Stepwise mutation of an antibody Fv against a Lysinibacillus thioredoxin domain-containing protein

The target was a thioredoxin domain-containing protein from Lysinibacillus: MNDHRRFLKSFSTNNVGDFFPNQLTLDIEGNTIDTSEISDSPCGYFVFLAGTNCDACNFSVIEEFINKYQKFNYLMLLQGSIEKVNINMDIYSCSMRLISNQLNGNGLIPSVLVINPKGQIVANGIFNSLDILEAIAWPLLHVYNDKKED

The starting Fv, numbered sequentially along each chain, was: VH: QVQLVQSGAEVKKPGSSVKVSCKASGGTFNKYTLSWVRQAPGQGLEWMGGILLLFGIPNYAQKFQGRVTITADESTSTAYMELSSLRSEDTAVYYCARDNNLGFNYAGFNYDNEVIWGQGTTVTVSS VL: QSALTQPASVSASPGQSITISCTGTSSDVGFYFFVSWYQQHPGKAPKLLIFDVSRRPSGVSHRFSGSKSGNTASLTISGLQAEDEADYYCSSLFGPGSWVFGTGTKVTVL

Computed backbone of the complex, before any changes:
């Protein structure tokens, strides 16, 4: 009769459809970053959530993806020391619990938020291979060759 | 209503292979994960692997890597699990299960189903 | 690969409450965020009782509730009834489309 959860299926652990915030608090000390550029990217924005004590976190997959798709903008929010991640991208150390709360996320890592040029999250997911990361990215990737602008 | 109907019971000799089918009816086939889970007599549930139906990407439990192959045929809405080099400890009931908890989500996809299980397929491996 | 740890059995009398624990070996952020619980009667396929730690599907009694603290999830069955005698499994998302099950708990209604 009333399957109200069909319409609310993503409200507690799924931020697809949300607009990315203009600011994030990184840690319990209250350090923040300005994320307003995420809502005005030329081709789209990818935010990676990862950790250095995360056995499933395969940073080489992220690096391979970024090298393959250079027209997008990229950010990594990392629980742990940024010195342990040797990827040429913007990386900020954070509390993943605080980030997940602010983003209405589920706290799973490694994960990615796929964000369109207007700042709306159009996909999210966890990944352990390039194939799966590309599958999550499909909303932006299926038009990638049409949007090769710098 | 989504239903998963599995192929019938199988009796196999050690060293052979078995291929179990799982046909989905109702609903949209390709926006889900279809998993294979087995249960030996008197034992617990054991996840063997699954397939991301939209892209045909299989994922296998480490224990079964190299012996299991999971595929899907979108045109018939049927998934398959093939287990090779059978041994007596592979005697079990094999279930397929469809789950909308893929670990990823797209805008515009409406996930309106919970985990749906097939009826199970008994595979007996005996000499 | 790694199973989630559950007690092998729990028993109680009708009307009592029981709690079944499910403990993982990882302390990484988010590891057990997608915890599900299944009920299985003999000879039948498992039935989903709880997903996303604490949420109930339509048609599942409010006597079943789930929670999590640290790396331990719990299923509570209140007002125990004879038909609750079954095996109970937790499960969690291990990776994309990858699941792990708990070792299982037999519930006996005395």
């Amino acid at each position: 009769m009333n399957d109200h959860r069909r319409f609310l299926k993503s409200f507690s652990t799924n931020n697809v459809g949300d607009f990315f915030p203009n600011q994030l608090t990184l840690d319990i000390e209250g350090n923040t970053i300005d994320t307003s550029e995420i809502s005005d990217s030329p081709c789209g924005y990818f935010v990676f959530l990862a950790g250095t004590n995360c056995d499933a976190c395969n940073f080489s997959v992220i690096e391979e993806f970024i090298n393959k798709y250079q027209k997008f903008n990229y950010l990594m929010l990392l629980q742990g020391s940024i010195e342990k991640v040797n990827i040429n991208m913007d990386i900020y150390s954070c509390s993943m619990r605080l980030i997940s709360n602010q983003l209405n996320g589920n706290g799973l890592i490694p994960s990615v938020l796929v964000i369109n040029p207007k700042g709306q999250i159009v996909a999210n997911g966890i990944f352990n291979s390039l194939d799966i990361l590309e599958a999550i990215a499909w909303p932006l990737l299926h038009v990638y060759n049409d949007k090769k602008e710098d | 209503q989504v239903q998963l109907v599995q192929s019938g019971a199988e009796v196999k000799k050690p060293g052979s292979s078995v291929k179990v089918s799982c046909k989905a009816s109702g609903g949209t086939f390709n926006k889900y994960t279809l998993s294979w889970v087995r249960q030996a007599p008197g034992q617990g549930l054991e996840w063997m692997g699954g397939i991301l139906l939209l892209f045909g990407i299989p994922n296998y439990a480490q224990k079964f890597q190299g012996r299991v192959t999971i595929t899907a045929d979108e045109s018939t809405s049927t998934a398959y699990m093939e287990l090779s080099s059978l041994r007596s400890e592979d005697t079990a009931v094999y279930y397929c299960a469809r789950d909308n908890n893929l670990g990823f989500n797209y805008a515009g996809f409406n996930y309106d189903n919970e985990v749906i299980w097939g009826q199970g397929t008994t595979v007996t491996v005996s000499s | 690969q790694s199973a989630l740890t559950q007690p092998a059995s729990v028993s109680a009398s009708p009307g009592q409450s029981i709690t079944i624990s499910c403990t993982g070996t990882s302390s990484d952020v988010g590891f057990y965020f997608f915890v599900s619980w299944y009920q299985q009667h003999p000879g039948k396929a498992p039935k989903l009782l709880i997903f996303d730690v604490s949420r109930r599907p339509s048609g599942v009694s409010h006597r079943f509730s789930g929670s999590k603290s640290g790396n331990t999830a719990s299923l509570t069955i209140s007002g125990l009834q004879a038909e609750d005698e079954a095996d109970y499994y937790c499960s969690s998302l291990f990776g994309p489309g990858s699941w792990v099950f708990g070792t299982g708990t037999k519930v006996t209604v005395l």

All structures and effects of mutations were inferred from computed predictions, and none was measured.

The first step paired two CDR-H3 mutations, VH N100P and VH Y106L. N100 had no steady target contact, while Y106 lay against target A123, I136 and P139 and hydrogen-bonded to the A135 backbone. The pair was likely an improvement and became the baseline. In a shifted pose, VH L106 kept only the I136 and P139 contacts, and VH P100 still had none. Leucine may have suited that nonpolar patch, or proline may have stiffened the loop, but this step could not separate them.

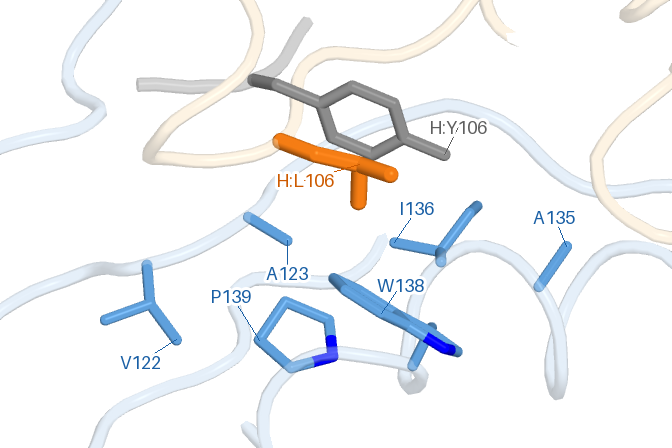
VH Y106L is shown near target A123, A135, I136 and P139, with the old side chain gray, the new one orange and target residues blue. The close-ups each come from a single predicted structure, whose polar contacts are dashed; the discussion ignores those that don't recur across predictions.

VL F94K replaced a CDR-L3 phenylalanine that made no steady target contact. It left the Fv a weaker predicted binder and was dropped. The lysine made no contact either, but the pose moved and VH L106 lost target I136. The phenylalanine may have supported the loops from within.

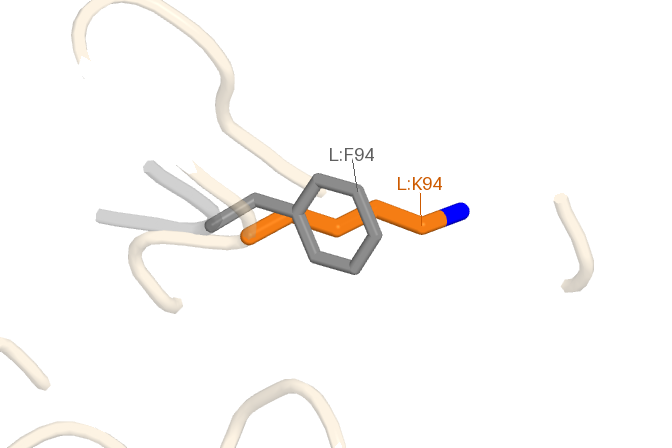
VL F94K is shown, with no target residue close enough to draw.

VH G103R put arginine in place of a CDR-H3 glycine that grazed target G125 and I126. The predicted outcome was a large loss of affinity, and glycine stayed. No reliable pose emerged. So close to the target strand, there may have been no room for a long side chain.

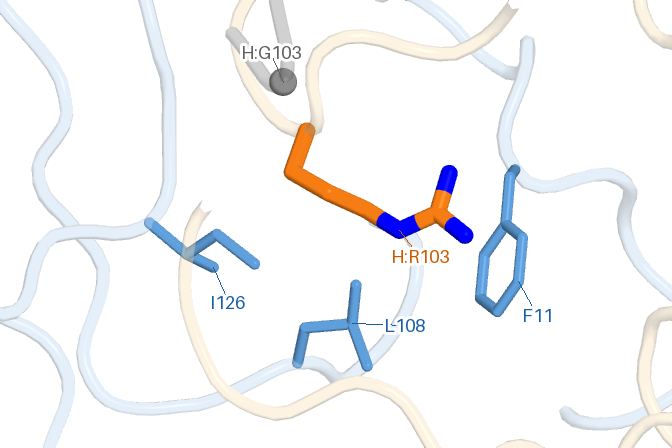
VH G103R is shown with target F11, L108 and I126.

VH L52V shortened a CDR-H2 residue that only brushed target I132. The model suggested that it greatly hindered recognition, so it was discarded. Valine still brushed I132, but the pose shifted and VH L106 lost target I136. Leucine perhaps braced the neighboring loops.

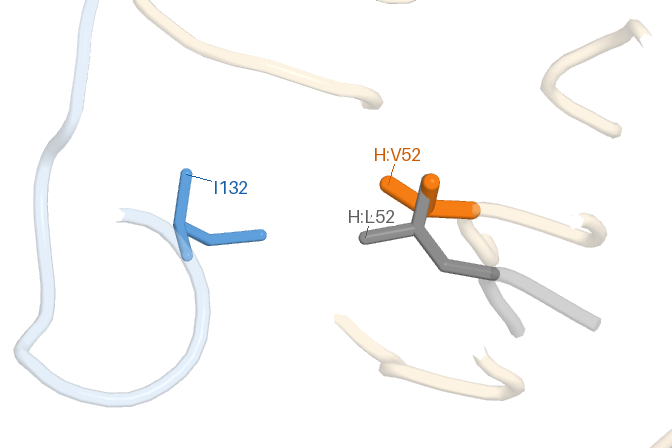
VH L52V is shown beside target I132.

VH Y111V changed a CDR-H3 tyrosine with no lasting target contact. It was likely an improvement and joined the baseline. The pose shifted, but valine formed no steady contact either, so the contacts did not explain the gain.

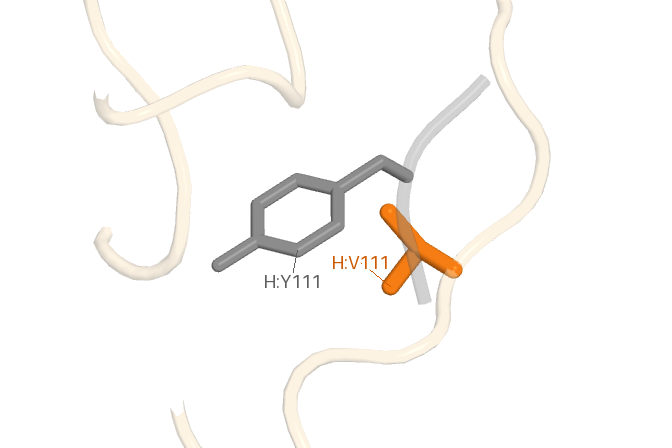
VH Y111V is shown, with no target residue within drawing range.

VH N113Y altered another CDR-H3 residue without a steady hold on the target. It left the Fv a much stronger predicted binder and was carried forward. The tyrosine also made no steady contact, but in the adjusted pose VH N105 gained a hydrogen bond to target N14, and VL L93 packed against target I126. The ring may have helped arrange the loops that did the binding.

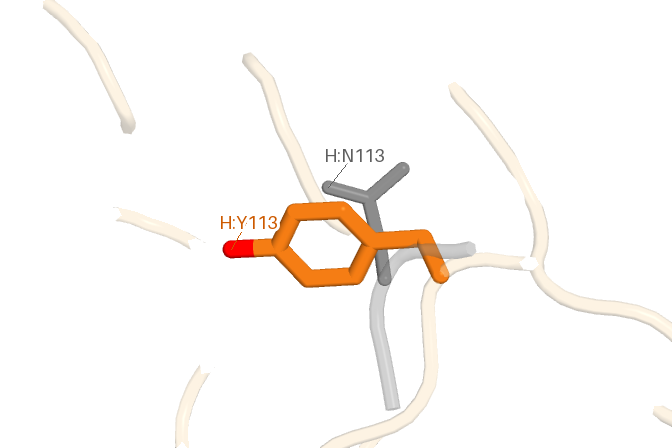
VH N113Y is shown, with no target residue near enough to include.

VL F31L replaced a CDR-L1 ring resting on target L108 and I126. The prediction was essentially no change in affinity, and the baseline kept phenylalanine. Leucine held neither contact, which suggested that this packing contributed little.

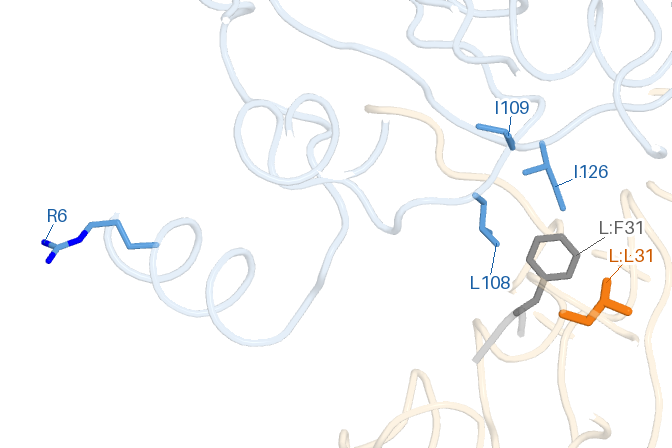
VL F31L is shown with target R6, L108, I109 and I126.

The next step combined VH F104Y and VH L106P in CDR-H3. F104 had packed against target A135 and I136, and L106 against I136 and P139. The model suggested that the pair severely hindered recognition, and neither was kept. No dependable pose was found. A hydroxyl might have been unwelcome in a nonpolar site, or proline might have distorted the loop, but neither mutation was tested alone.

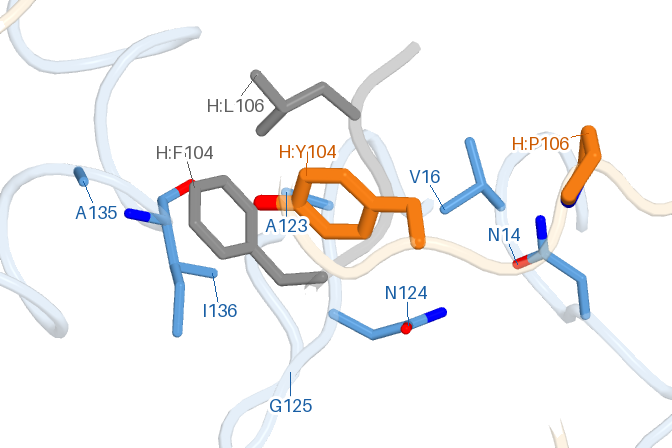
VH F104Y and L106P are laid onto the earlier pose near target A123, N124, G125, A135 and I136.

VL D52H changed a CDR-L2 aspartate that lightly touched target S12. It was likely a setback and was set aside. Histidine made no steady contact. VL P96 gained target I132, but the VH N105 bond to target N14 vanished, as did VL packing from F33 to target L108 and from L93 to target I126. The small acidic side chain may have helped seat this edge of the interface.

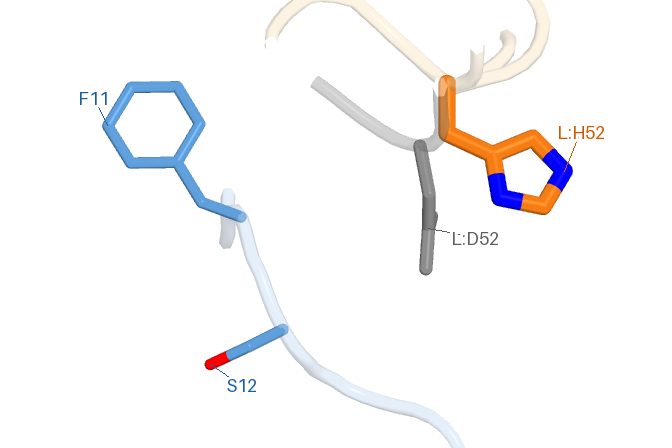
VL D52H is shown beside target F11 and S12.

VL G95K added a long, charged side chain where a CDR-L3 glycine skimmed target I126. It left the Fv about as good a predicted binder, and the baseline stood. The pose moved and lysine found no steady partner, perhaps because it pointed into solvent.

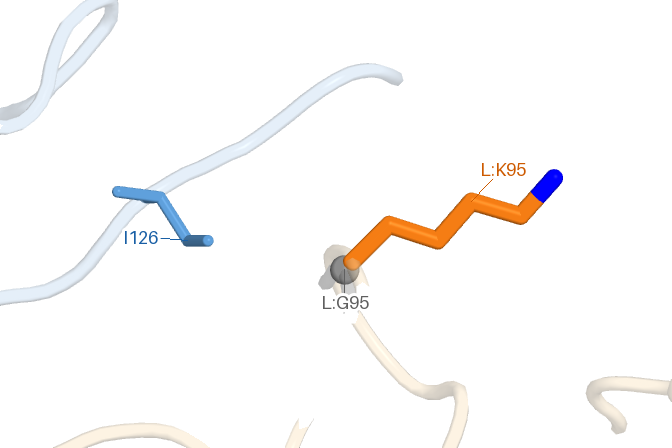
VL G95K is shown near target I126.

VH F55Y added a hydroxyl to a CDR-H2 ring lying against target A135 and W138. The predicted outcome was a large loss of affinity, so phenylalanine remained. Tyrosine kept both contacts and hydrogen-bonded to the target backbone at E134 and A135. However, the pose shifted, and VH I57, N105 and L106 lost their links to target D131, N14 and I136, respectively. Accommodating the hydroxyl apparently cost more than its bonds returned.

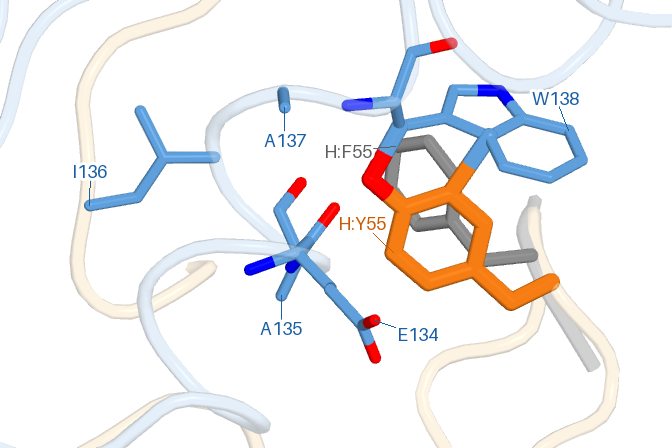
VH F55Y is shown near target E134, A135 and W138, with the old binder laid onto the new pose.

VL F33Y made the same substitution in CDR-L1, where the ring packed against target L108. The model suggested no real effect on recognition, and it was not adopted. Tyrosine preserved the contact, so this site probably had room for a hydroxyl but no use for one.

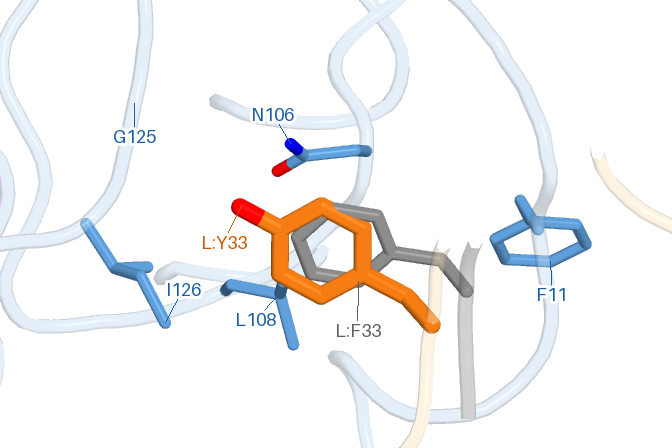
VL F33Y is shown with target F11, N106, L108 and I126.

VH F104V shrank the CDR-H3 side chain that covered target A135 and I136. It was likely a major setback and was rejected. Valine reached only I136. The altered pose gained packing on target F11 and a backbone bond to target I126, but VH L54 lost target W138, VH N105 lost its bond to target N14, and VL F33 lost target L108. Valine was probably too small to fill the ring's place.

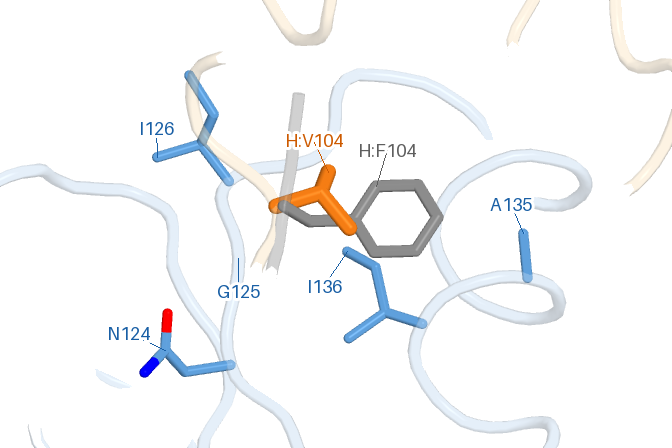
VH F104V is shown with target G125, I126, A135 and I136.

VL G30R replaced a CDR-L1 glycine in glancing contact with target R6 and L108. It left the Fv a weaker predicted binder and was not retained. Arginine packed against L108, and VL D52 engaged target F11 and S12, but the shift broke the VH N105 bond to target N14 and the VL L93 contact with target I126. Added bulk, or positive charge near target R6, may have displaced the Fv.

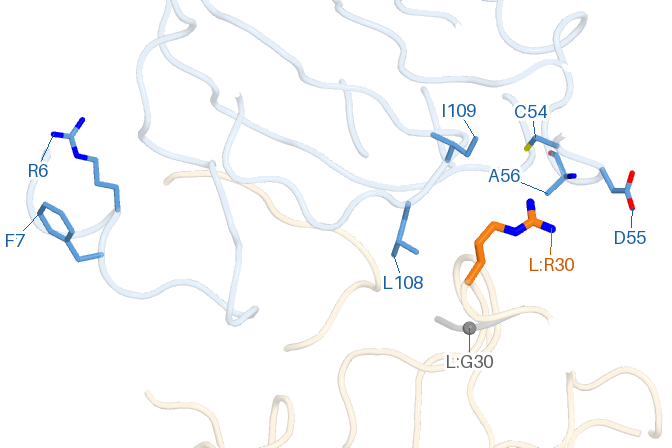
VL G30R is shown with target R6, F7, D55 and L108.

VH I57N made a CDR-H2 position polar where isoleucine had packed against target D131. The prediction was a large loss of affinity, and isoleucine stayed. Asparagine hardly reached D131, the pose moved, and VH N105 lost its bond to target N14. Nonpolar bulk seemed to matter here, even beside an acidic residue.

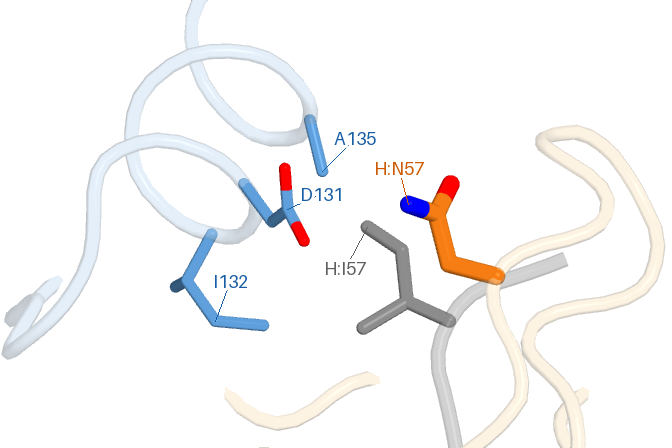
VH I57N is shown with target D131, I132 and A135.

VL V29D and VL D52L were then tried together. V29, in CDR-L1, had no steady target contact, and D52, in CDR-L2, brushed target S12. The model suggested that they greatly hindered recognition, and both were dropped. No trustworthy pose resulted. A charge at a possibly buried valine position or removal of the aspartate could have been responsible.

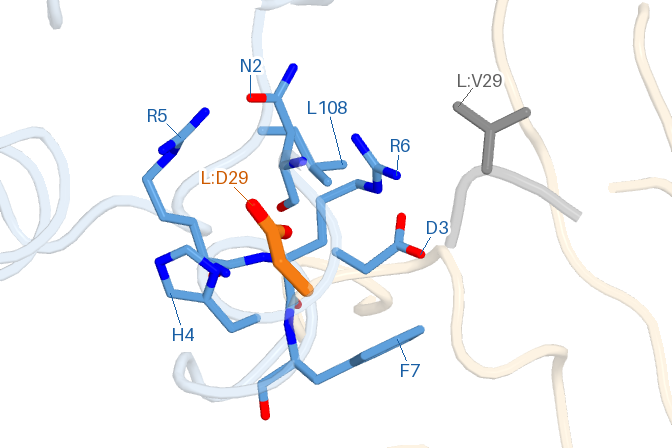
VL V29D is laid onto the earlier pose near target H4, R5, R6, F7 and L108.

VH L106Y restored the original CDR-H3 tyrosine where leucine lay against target I136 and P139. It was likely a setback, so leucine remained. Tyrosine kept those contacts and recovered both target A123 and the A135 backbone bond, yet VH N105 lost its bond to target N14. The smaller leucine may have let the loop sit better. This supported a role for Y106L in the first step, although N100P was never isolated.

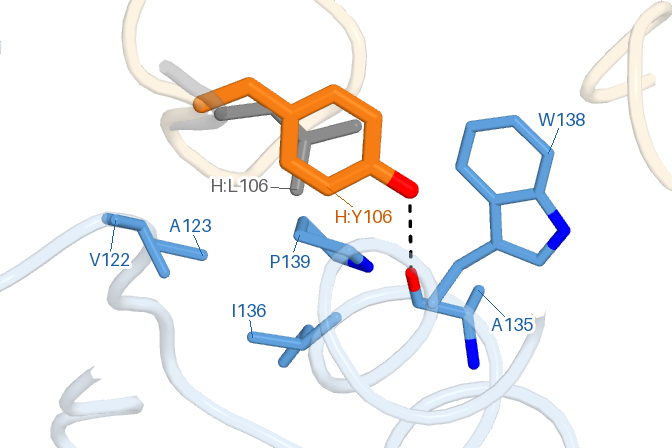
VH L106Y is shown with target A123, A135, I136 and P139.

The best design carried VH N100P, Y106L, Y111V and N113Y, all in CDR-H3. It had a confidently modelled interface and was predicted to bind far better than the starting Fv. Its sequence was: VH: QVQLVQSGAEVKKPGSSVKVSCKASGGTFNKYTLSWVRQAPGQGLEWMGGILLLFGIPNYAQKFQGRVTITADESTSTAYMELSSLRSEDTAVYYCARDPNLGFNLAGFNVDYEVIWGQGTTVTVSS VL: QSALTQPASVSASPGQSITISCTGTSSDVGFYFFVSWYQQHPGKAPKLLIFDVSRRPSGVSHRFSGSKSGNTASLTISGLQAEDEADYYCSSLFGPGSWVFGTGTKVTVL

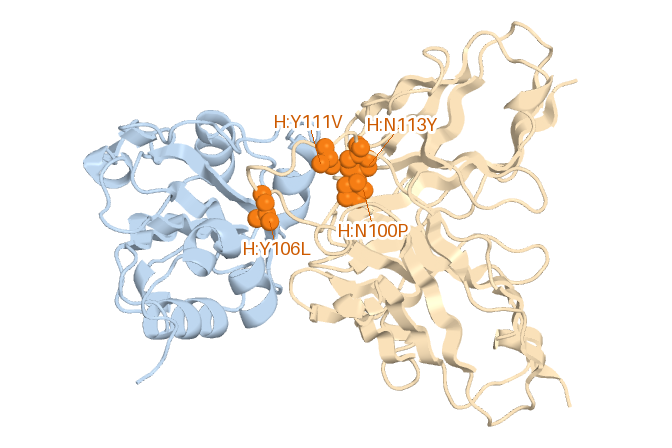
The whole final complex is shown with the target pale blue, the binder pale orange and the side chains that differ from the start as orange spheres.

Overall, the predictions favored nonpolar side chains against the target's helical face from D131 to P139: phenylalanine at VH 55 and 104, isoleucine at VH 57 and leucine at VH 106, with VH L54 and F109 also covering target W138. Alongside, VH N105 and A107 formed backbone bonds with target N124 and V122. The VH N105 bond to target N14 was missing from many variants predicted to be weaker, though it was never tested directly. Behind the interface, the predictions preferred valine at VH 111 and tyrosine at VH 113.

VL F31, F33, L93 and P96 covered target L108 and I126 to N128, and this side tolerated some change at VL 31, 33 and 95. The predictions disfavored arginine in place of VH G103 or VL G30, tyrosine at VH 55 or 106, asparagine at VH 57 and valine at VH 104. They also favored keeping VH L52, VL D52 and VL F94, despite little or no target contact. Extra hydrogen bonds brought no predicted benefit when they came at the expense of the existing fit.